Fitting an antibody to a GAF domain

How can a binder cover greasy side chains when charged ones lie among them? Burying nonpolar surface is usually favorable, but a charge stripped of its water needs a polar partner in return. The target here, a GAF domain-containing protein from Planctobacterium marinum, poses this problem at a site where leucine, methionine and aromatic rings mix with acids and lysines. The structures and binding effects described below are all computed predictions, and none is a measurement.

The target sequence is: MDPLFKLNTCLTNPDLSGQQKLEMVCATVHKLIPGADRVSLWLFNESKSQVSSLICFDATSKSWCDQITLRREDFGIYFDAILNREFVDAPDAATHPDTKCFNESYFTPLNIQSLLDYILHRNFEPQGILCCESVGRQVHWSEEDKQTLKKIARSCSFFFNLSTN

The starting design, an antibody Fv, is: VH: QVQLKQSGPGLVQPSQSLSITCTVSGFSLTSYGVHWVRQSPGKGLEWLGVIWGGGSTIYNTPFTSRLSINKDNSKSQVFFKMNSLQSNDTAIYYCARSFSNELSYLDYWGQGTLVTVSA VL: DILLTQSPVILSVSPGERVSFSCRASQSVTVLLHWYQQRTNGSPRLLIKYAWLEEDGIPSRFSGSGSGTDFTLSINSVESEDIADYYCQQSRSAPLTFGAGTKLELK

Predicted structure:
């Protein structure tokens, strides 16, 4: 059975909690994309001046990470990149011009080597980010990996009224 | 690496209390639920209750009067206590982790503690 | 409480055969049904979560399907290491409940 079809069926199910849906997204990304050691979903505030994690799964520790808020004033180059280009493909995240700003505070402490992020939309506006990261090794994301993550990001955009409570 | 290791006695006299300590490693008790499940020939796998990351508990209705689950987050220990044991409480008792602070699957299980209540 | 009925009680198969385990819920659990393997003298081991989502490290020969009340665990080519008891568990509502299990044995 196609995992993407099953995921979409679950994401539209009103009997599942928002937490369960977010967990299924993270598990599906980790399963389908080689090197997706960390998978997280992030939500922008209304002004797009900061982004806060909704959920973060770290497969290397089999654990969910604490909520983090990132401010645009600290990471403006990344914010501009993801908001304008709608994705960031950084096989060498430490040197990538759009992501190297994260080196000291985020990549180095967590040993993150590669990053693949896609924007999440609602009503033609950026709403959040689906983030996929490797730990301890560099990953060159294949075209298939990028298309898979993009499809999942579009499915999540269908649901991301979950955190406006 | 996620592990749950259990201690506790093997033999219990009728009407006495059972205490089992589940010591966890590889995750924080503040973020996960720890459940208790027992397994017996007569009733199979039977859920007893859960302690959530924030410390709240849910007990299975038949056990509410005699079951207590507590924890010490700093020691990474969950404490199971059940009073007034009878012979039909003979079972293997497990602690198991839930993935989130909601009812879910149980992804890691302790090794089990065989508890025999003498007749 | 939600009752889970597993069938058959025992499956006897030859190595390499496909086998299926059935779990039926007394009321809809949506996809909140999970499968475990338990070998002799071992603890339960999570195989499948949310009816169809394979746990990390589980051999690809295992798969799950179903929603609502009817669920199936399948092994597409049984190996000797698959000799075990298999249990379904629902998480739709407290109390969590388990099926009585299906024993897999080799002929």
């Amino acid at each position: 059975m196609d995992p993407l079809f099953k995921l979409n069926t679950c994401l539209t199910n009103p009997d599942l909690s928002g937490q369960q849906k977010l967990e299924m997204v993270c598990a599906t990304v980790h399963k389908l994309i080689p090197g997706a050691d960390r998978v997280s979903l992030w939500l922008f505030n209304e002004s797009k001046s900061q982004v806060s994690s909704l959920i973060c799964f770290d497969a290397t520790s089999k654990s969910w990470c604490d909520q983090i808020t990132l401010r645009r004033e600290d990471f403006g180059i990344y914010f501009d990149a993801i908001l304008n280009r709608e994705f960031v493909d950084a096989p060498d995240a430490a040197t990538h011009p759009d992501t190297k700003c994260f080196n000291e505070s985020y990549f180095t402490p967590l040993n993150i080597q590669s990053l693949l992020d896609y924007i999440l939309h609602r009503n033609f506006e950026p709403q959040g980010i689906l983030c996929c990261e490797s730990v301890g090794r560099q990953v060159h994301w294949s075209e298939e990996d990028k298309q898979t993550l993009k499809k999942i990001a579009r499915s999540c955009s269908f649901f991301f009224n979950l955190s406006t409570n | 690496q996620v592990q749950l290791k259990q201690s506790g006695p093997g033999l219990v006299q009728p009407s006495q209390s059972l205490s089992i300590t589940c010591t966890v490693s590889g995750f924080s008790l503040t973020s996960y639920g720890v459940h208790w499940v027992r397994q017996s020939p007569g009733k199979g796998l039977e859920w007893l209750g859960v302690i959530w990351g924030g410390g709240s508990t849910i007990y299975n209705t038949p056990f509410t009067s005699r079951l207590s689950i507590n924890k010490d987050n700093s020691k990474s220990q969950v404490f199971f206590k059940m009073n007034s044991l009878q012979s039909n409480d003979t079972a293997i008792y497990y602690c198991a982790r839930s993935f989130s602070n909601e009812l879910s699957y149980l992804d890691y299980w302790g090794q089990g503690t065989l508890v025999t209540v003498s007749a | 409480d939600i009752l889970l009925t597993q069938s058959p009680v025992i499956l006897s198969v030859s190595p390499g055969e496909r086998v299926s385990f059935s779990c039926r819920a007394s009321q809809s659990v949506t996809v909140l049904l999970h499968w475990y393997q338990q070998r002799t003298n071992g603890s339960p081991r999570l195989l499948i979560k949310y009816a169809w989502l394979e746990e990390d490290g589980i051999p690809s020969r295992f798969s799950g399907s179903g929603s609502g009340t009817d669920f199936t665990l399948s092994i597409n080519s049984v190996e000797s290491e698959d000799i075990a008891d298999y249990y379904c568990q629902q998480s739709r509502s407290a109390p969590l409940t388990f099926g009585a299990g299906t024993k897999l044995e080799l002929k």

Numbering runs sequentially along each chain, and antibody residues are labeled heavy or light. In the starting model, the light chain lies mostly against target helices and the loop carrying target L16. The heavy chain reaches the strand residues F57 and W64 of the target, and both chains meet target E23. Each design is made from, and compared with, the best one so far, called the parent sequence.

What happens with heavy F99->Y, which adds a hydroxyl to a CDR-H3 ring resting against target E23, F57 and W64? The change is predicted to impair binding. The tyrosine keeps W64 and gains contact and a hydrogen bond with target Q19, but it leaves E23 and F57. The new polar bond apparently does not repay the lost packing.

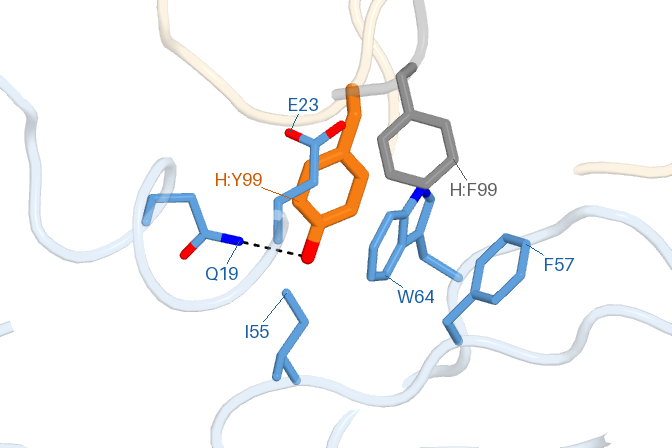
Heavy F99->Y is shown with target Q19, E23, F57 and W64, with the old side chain in gray, the new one in orange and target residues in blue. These views use one predicted model apiece and draw its polar contacts as dashes; some don't hold up in repeat predictions, and the text doesn't count them.

Light L32, in CDR-L1, lies against target L16, so how does light L32->A fare? The result is a large predicted loss, and the complex can no longer be modeled reliably. Alanine is still nonpolar, but its lone methyl group is probably too short to reproduce the fit between the leucines.

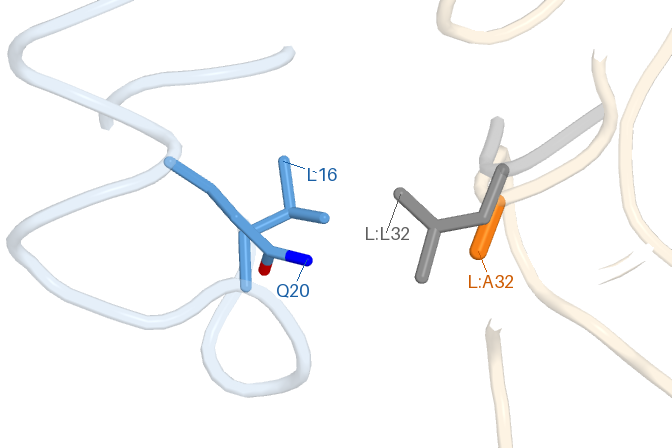
Light L32->A is shown with target L16 and Q20.

What about heavy F99->L/L103->Y, which replaces the ring against target E23, F57 and W64 along with a CDR-H3 leucine that only grazes target Q20? Together they give a predicted loss, with an uncertain binding position. The branched leucine may fit poorly where the ring was, or the tyrosine may crowd its surroundings, but this design cannot separate the two.

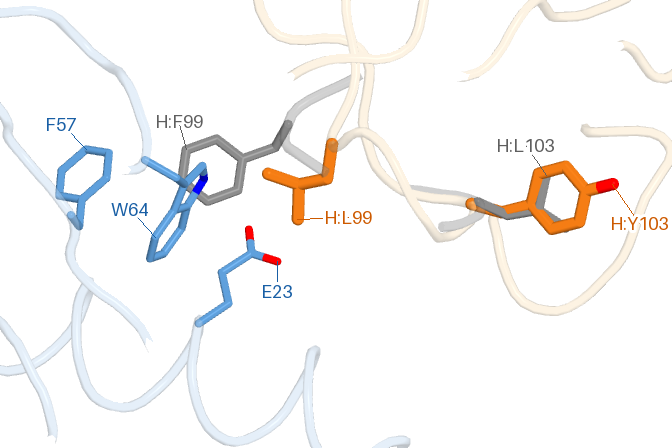
Heavy F99->L/L103->Y is laid onto the parent's pose, with target E23, F57 and W64.

Heavy Y108, at the end of CDR-H3, just brushes target K62. What does heavy Y108->D do? It is predicted to improve binding, and this design becomes the parent sequence. The aspartate forms a salt bridge with K62. The likely benefit is that a large ring with little to do at the interface gives way to a charge that complements its neighbor.

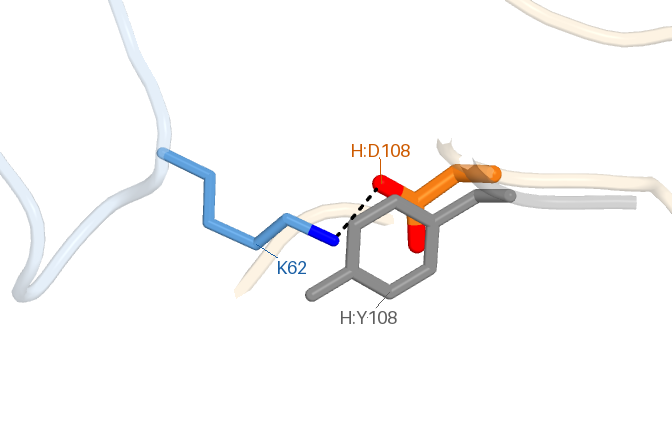
Heavy Y108->D is shown with target K62.

Nearby in CDR-H3, heavy R97 hydrogen-bonds to the backbone of target K62. How does heavy R97->K, which keeps the positive charge, compare? Here there is a predicted loss. The lysine makes no lasting contact with the target, which suggests that arginine matters for the reach and hydrogen-bonding geometry of its guanidinium group. Matching a charge does not guarantee matching a bond.

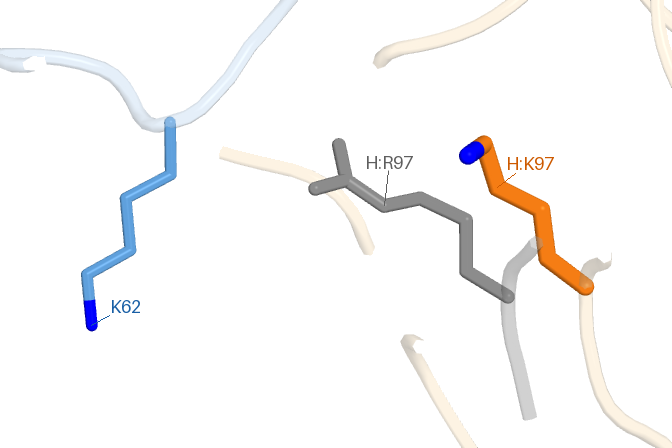
Heavy R97->K is shown with target K62.

Light K49 is a framework residue in only glancing contact with target E23. What follows from light K49->Y? The change is predicted to impair binding severely, and no dependable pose emerges. So slight a contact does not explain so large an effect. The lysine may help offset the acid's charge, or the tyrosine may be too bulky for the space.

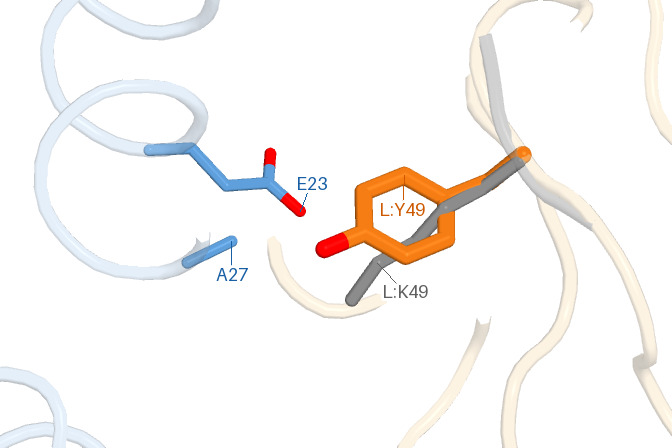
Light K49->Y is laid onto the parent's pose, with target E23 and A27.

Next door in CDR-L2, light Y50 hydrogen-bonds to target E23 and lies against both E23 and M24. How does the smaller, polar side chain of light Y50->N do? It brings a large predicted loss and leaves the antibody's placement in doubt. Asparagine can form hydrogen bonds, but it probably lacks both the length to reach E23 and the surface to cover M24.

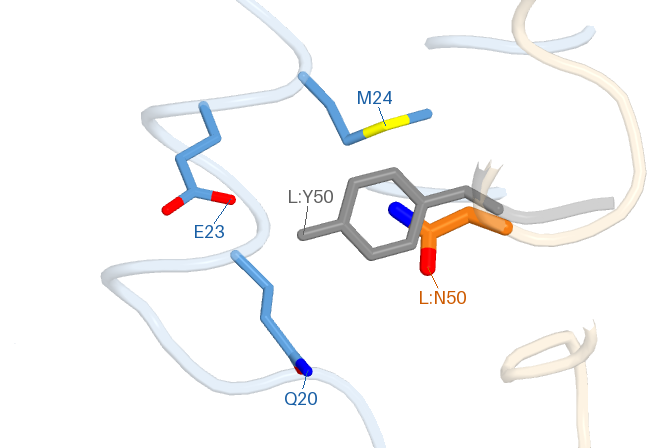
Light Y50->N is shown with target Q20, E23 and M24.

Heavy Y32, in CDR-H1, touches target W64 and hydrogen-bonds to its backbone. What is the effect of heavy Y32->L? Predicted binding is about the same, and the parent sequence is retained. The leucine has no steady hold on the target, while heavy F99 picks up contact with target K62, which may compensate. A hydrogen bond that looks important in a model can prove dispensable.

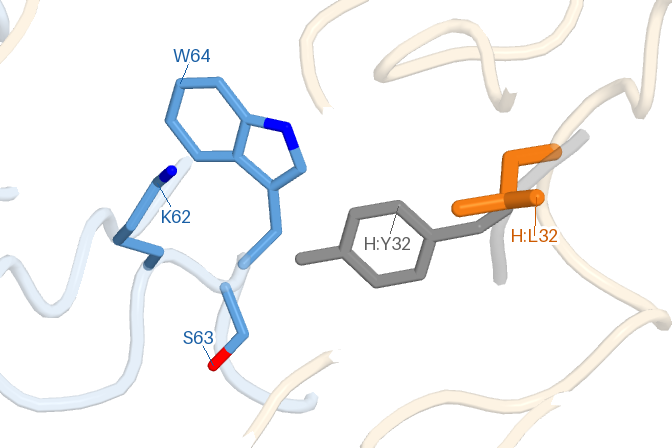
Heavy Y32->L is shown with target K62, S63 and W64.

What if the tyrosine that bonds to target E23 and covers M24 becomes purely nonpolar, through light Y50->L? A large predicted loss follows, with no trustworthy model of the complex. Leucine might suit the methionine, but it offers the glutamate no partner and cannot copy the flat face of a ring. Nonpolar bulk alone seems insufficient here.

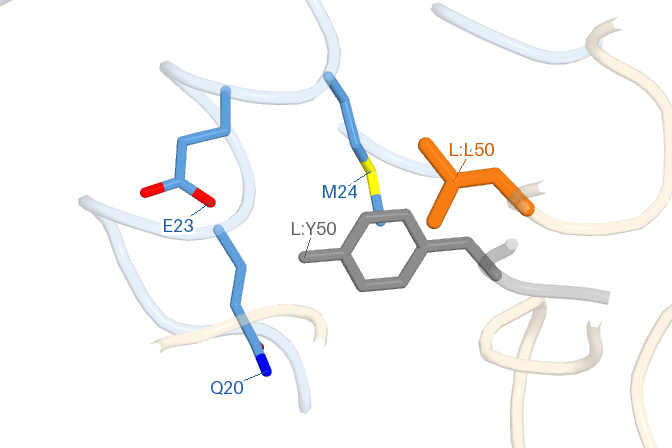
Light Y50->L is shown with target Q20, E23 and M24.

How does heavy Y32->M/F99->E fare, replacing the tyrosine bonded to the backbone of target W64 and the phenylalanine that now touches target E23 and W64? The pair is predicted to impair binding greatly, and the pose is unresolved. Since leucine is tolerated at heavy 32, suspicion falls on the glutamate, which would put a negative charge beside E23 and an aromatic surface. Neither change is tested alone, however.

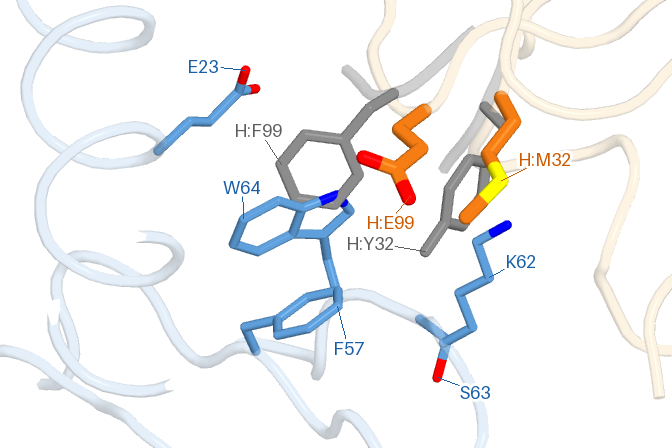
Heavy Y32->M/F99->E is shown with target E23, F57, K62, S63 and W64.

And what of light Y50->A, which trims the side chain facing target E23 and M24 to a methyl group? This is a large predicted loss as well, without a settled pose. Alanine is unlikely to clash with anything, so the result suggests that the earlier replacements suffer from what they remove: the tyrosine's ring and hydroxyl.

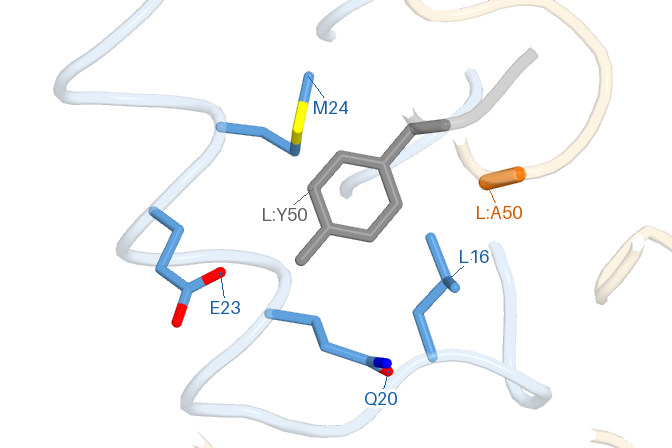
Light Y50->A is shown with target L16, Q20, E23 and M24.

Light L32->M puts a flexible side chain of similar size where leucine meets target L16. How does it do? Predicted binding is sharply impaired, and the complex cannot be placed with assurance. Both alanine and methionine are nonpolar and both give losses, so this position probably depends on leucine's particular branched shape.

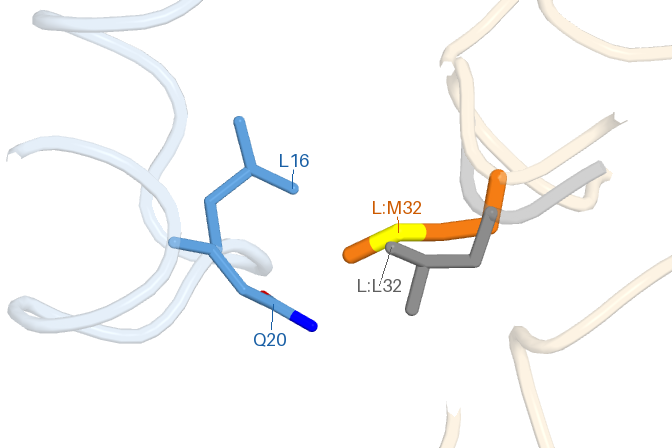
Light L32->M is shown with target L16 and Q20.

Heavy Y105, in CDR-H3, touches and hydrogen-bonds to target E23, as does light Y50, which also covers target M24. What comes of heavy Y105->E/light Y50->I? The outcome is a large predicted loss with no reliable pose. E23 is deprived of both tyrosine hydroxyls and may face a repelling acid. Because the other replacements of light Y50 are so costly alone, this design says little about heavy Y105 itself.

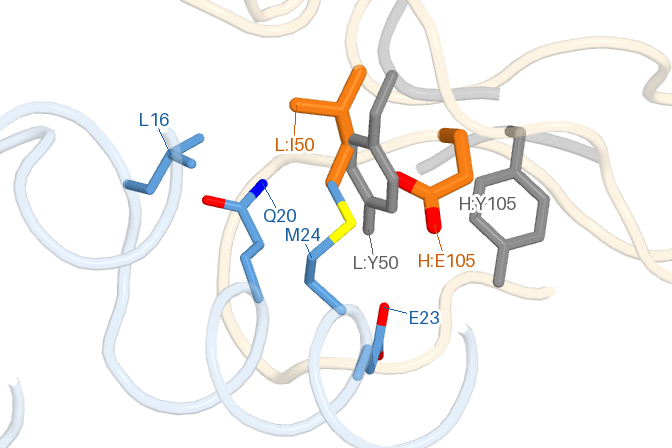
Heavy Y105->E/light Y50->I is shown with target L16, Q20, E23 and M24.

Heavy S31, in CDR-H1, has no consistent target contact, while heavy F99 rests against target E23 and W64. What does heavy S31->K/F99->M do? It yields a predicted gain and becomes the parent sequence. The lysine forms a salt bridge with target D66. The methionine lies along target F57, K62, S63 and W64, and its backbone hydrogen-bonds to W64. Elsewhere, heavy D107 gains contact and a salt bridge with target K62, while light T30 loses its packing against target D15. A flexible chain may follow this strand better than a rigid ring, but the new charge pair could equally explain the gain.

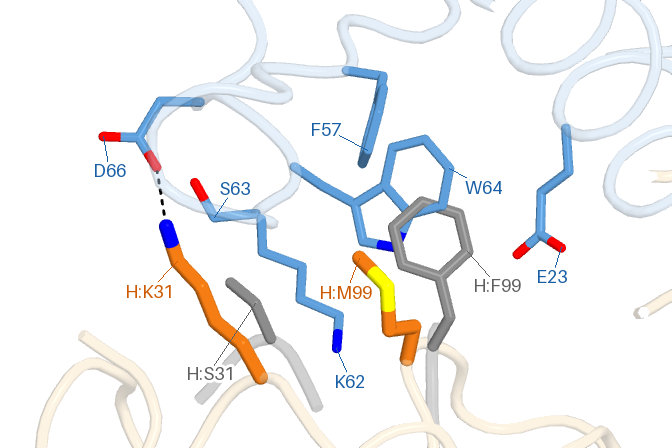
Heavy S31->K/F99->M is shown with target E23, F57, K62, S63, W64 and D66.

What happens with heavy D107->E/light W52->L, which lengthens a CDR-H3 acid paired with target K62 and shrinks a CDR-L2 tryptophan lying on target P3, K6 and L7? The design is predicted to impair binding by a wide margin. The glutamate keeps the salt bridge. The leucine touches target K6 and T9, with a backbone hydrogen bond to K6, but leaves P3 and L7. Light T30 regains target D15 and light R92 forms a salt bridge with it, yet heavy M99 loses target F57 and S63, and light V31 loses target C10. Removing the broad indole ring plausibly shifts the whole interface, although the glutamate may contribute.

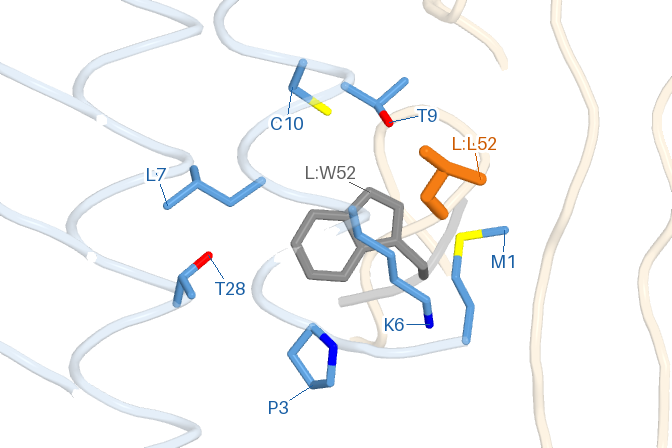
The light W52->L change is shown with target P3, K6, L7, T9 and C10.

Light T30, in CDR-L1, now only skims target N13, D15 and L16. How does light T30->V, which swaps a hydroxyl for a methyl group, compare? It is predicted to improve binding and is carried forward. The valine settles against L16, which light V31 and L32 also touch. Keeping the shape while removing polarity probably extends this nonpolar cluster.

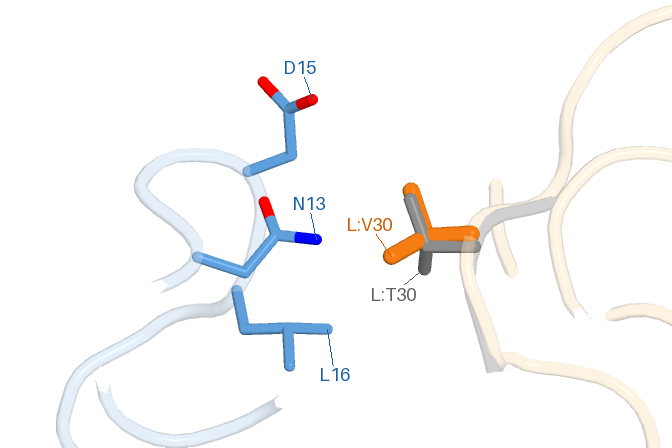
Light T30->V is shown with target N13, D15 and L16.

The best design overall carries heavy S31->K/F99->M/Y108->D and light T30->V. It shows a large predicted gain over the start, and its interface is modeled with confidence.

Its sequence is: VH: QVQLKQSGPGLVQPSQSLSITCTVSGFSLTKYGVHWVRQSPGKGLEWLGVIWGGGSTIYNTPFTSRLSINKDNSKSQVFFKMNSLQSNDTAIYYCARSMSNELSYLDDWGQGTLVTVSA VL: DILLTQSPVILSVSPGERVSFSCRASQSVVVLLHWYQQRTNGSPRLLIKYAWLEEDGIPSRFSGSGSGTDFTLSINSVESEDIADYYCQQSRSAPLTFGAGTKLELK

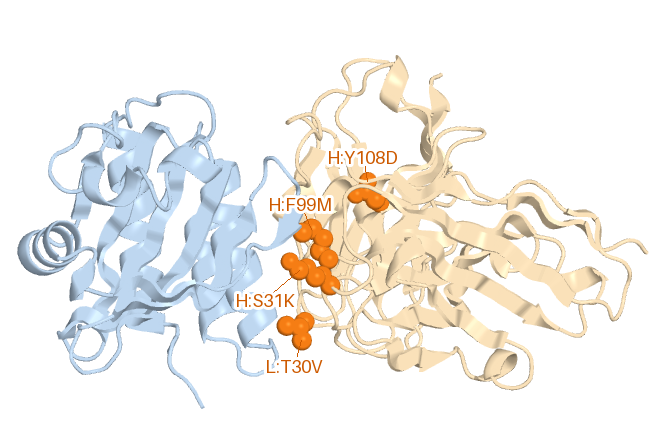
The whole final complex is shown with the target in pale blue, the antibody in pale orange and the side chains that differ from the start as orange spheres.

So what does this target want from a binder? On the light side, the predictions favor branched nonpolar residues around target L16, with valine at light 30 and leucine specifically at light 32. They favor tyrosine at light 50, whose ring covers target M24 while its hydroxyl serves E23, and lysine beside it at light 49. Tryptophan at light 52 also appears worth keeping against the target's first helix, though it is replaced only as part of a pair.

On the heavy side, the predictions favor aspartate at heavy 108 to pair with target K62, and arginine at heavy 97 to reach that residue's backbone. Methionine at heavy 99, against target F57 and W64, is favored in combination with lysine at heavy 31, facing target D66. Heavy 32 accepts either tyrosine or leucine.

The predictions argue against polar groups at heavy 99, against removing the partners of target E23, and against assuming that similar residues, such as leucine and methionine or arginine and lysine, are interchangeable. They favor preserving the closely fitted center and adding complementary charge or nonpolar contact where a side chain has little hold on the target.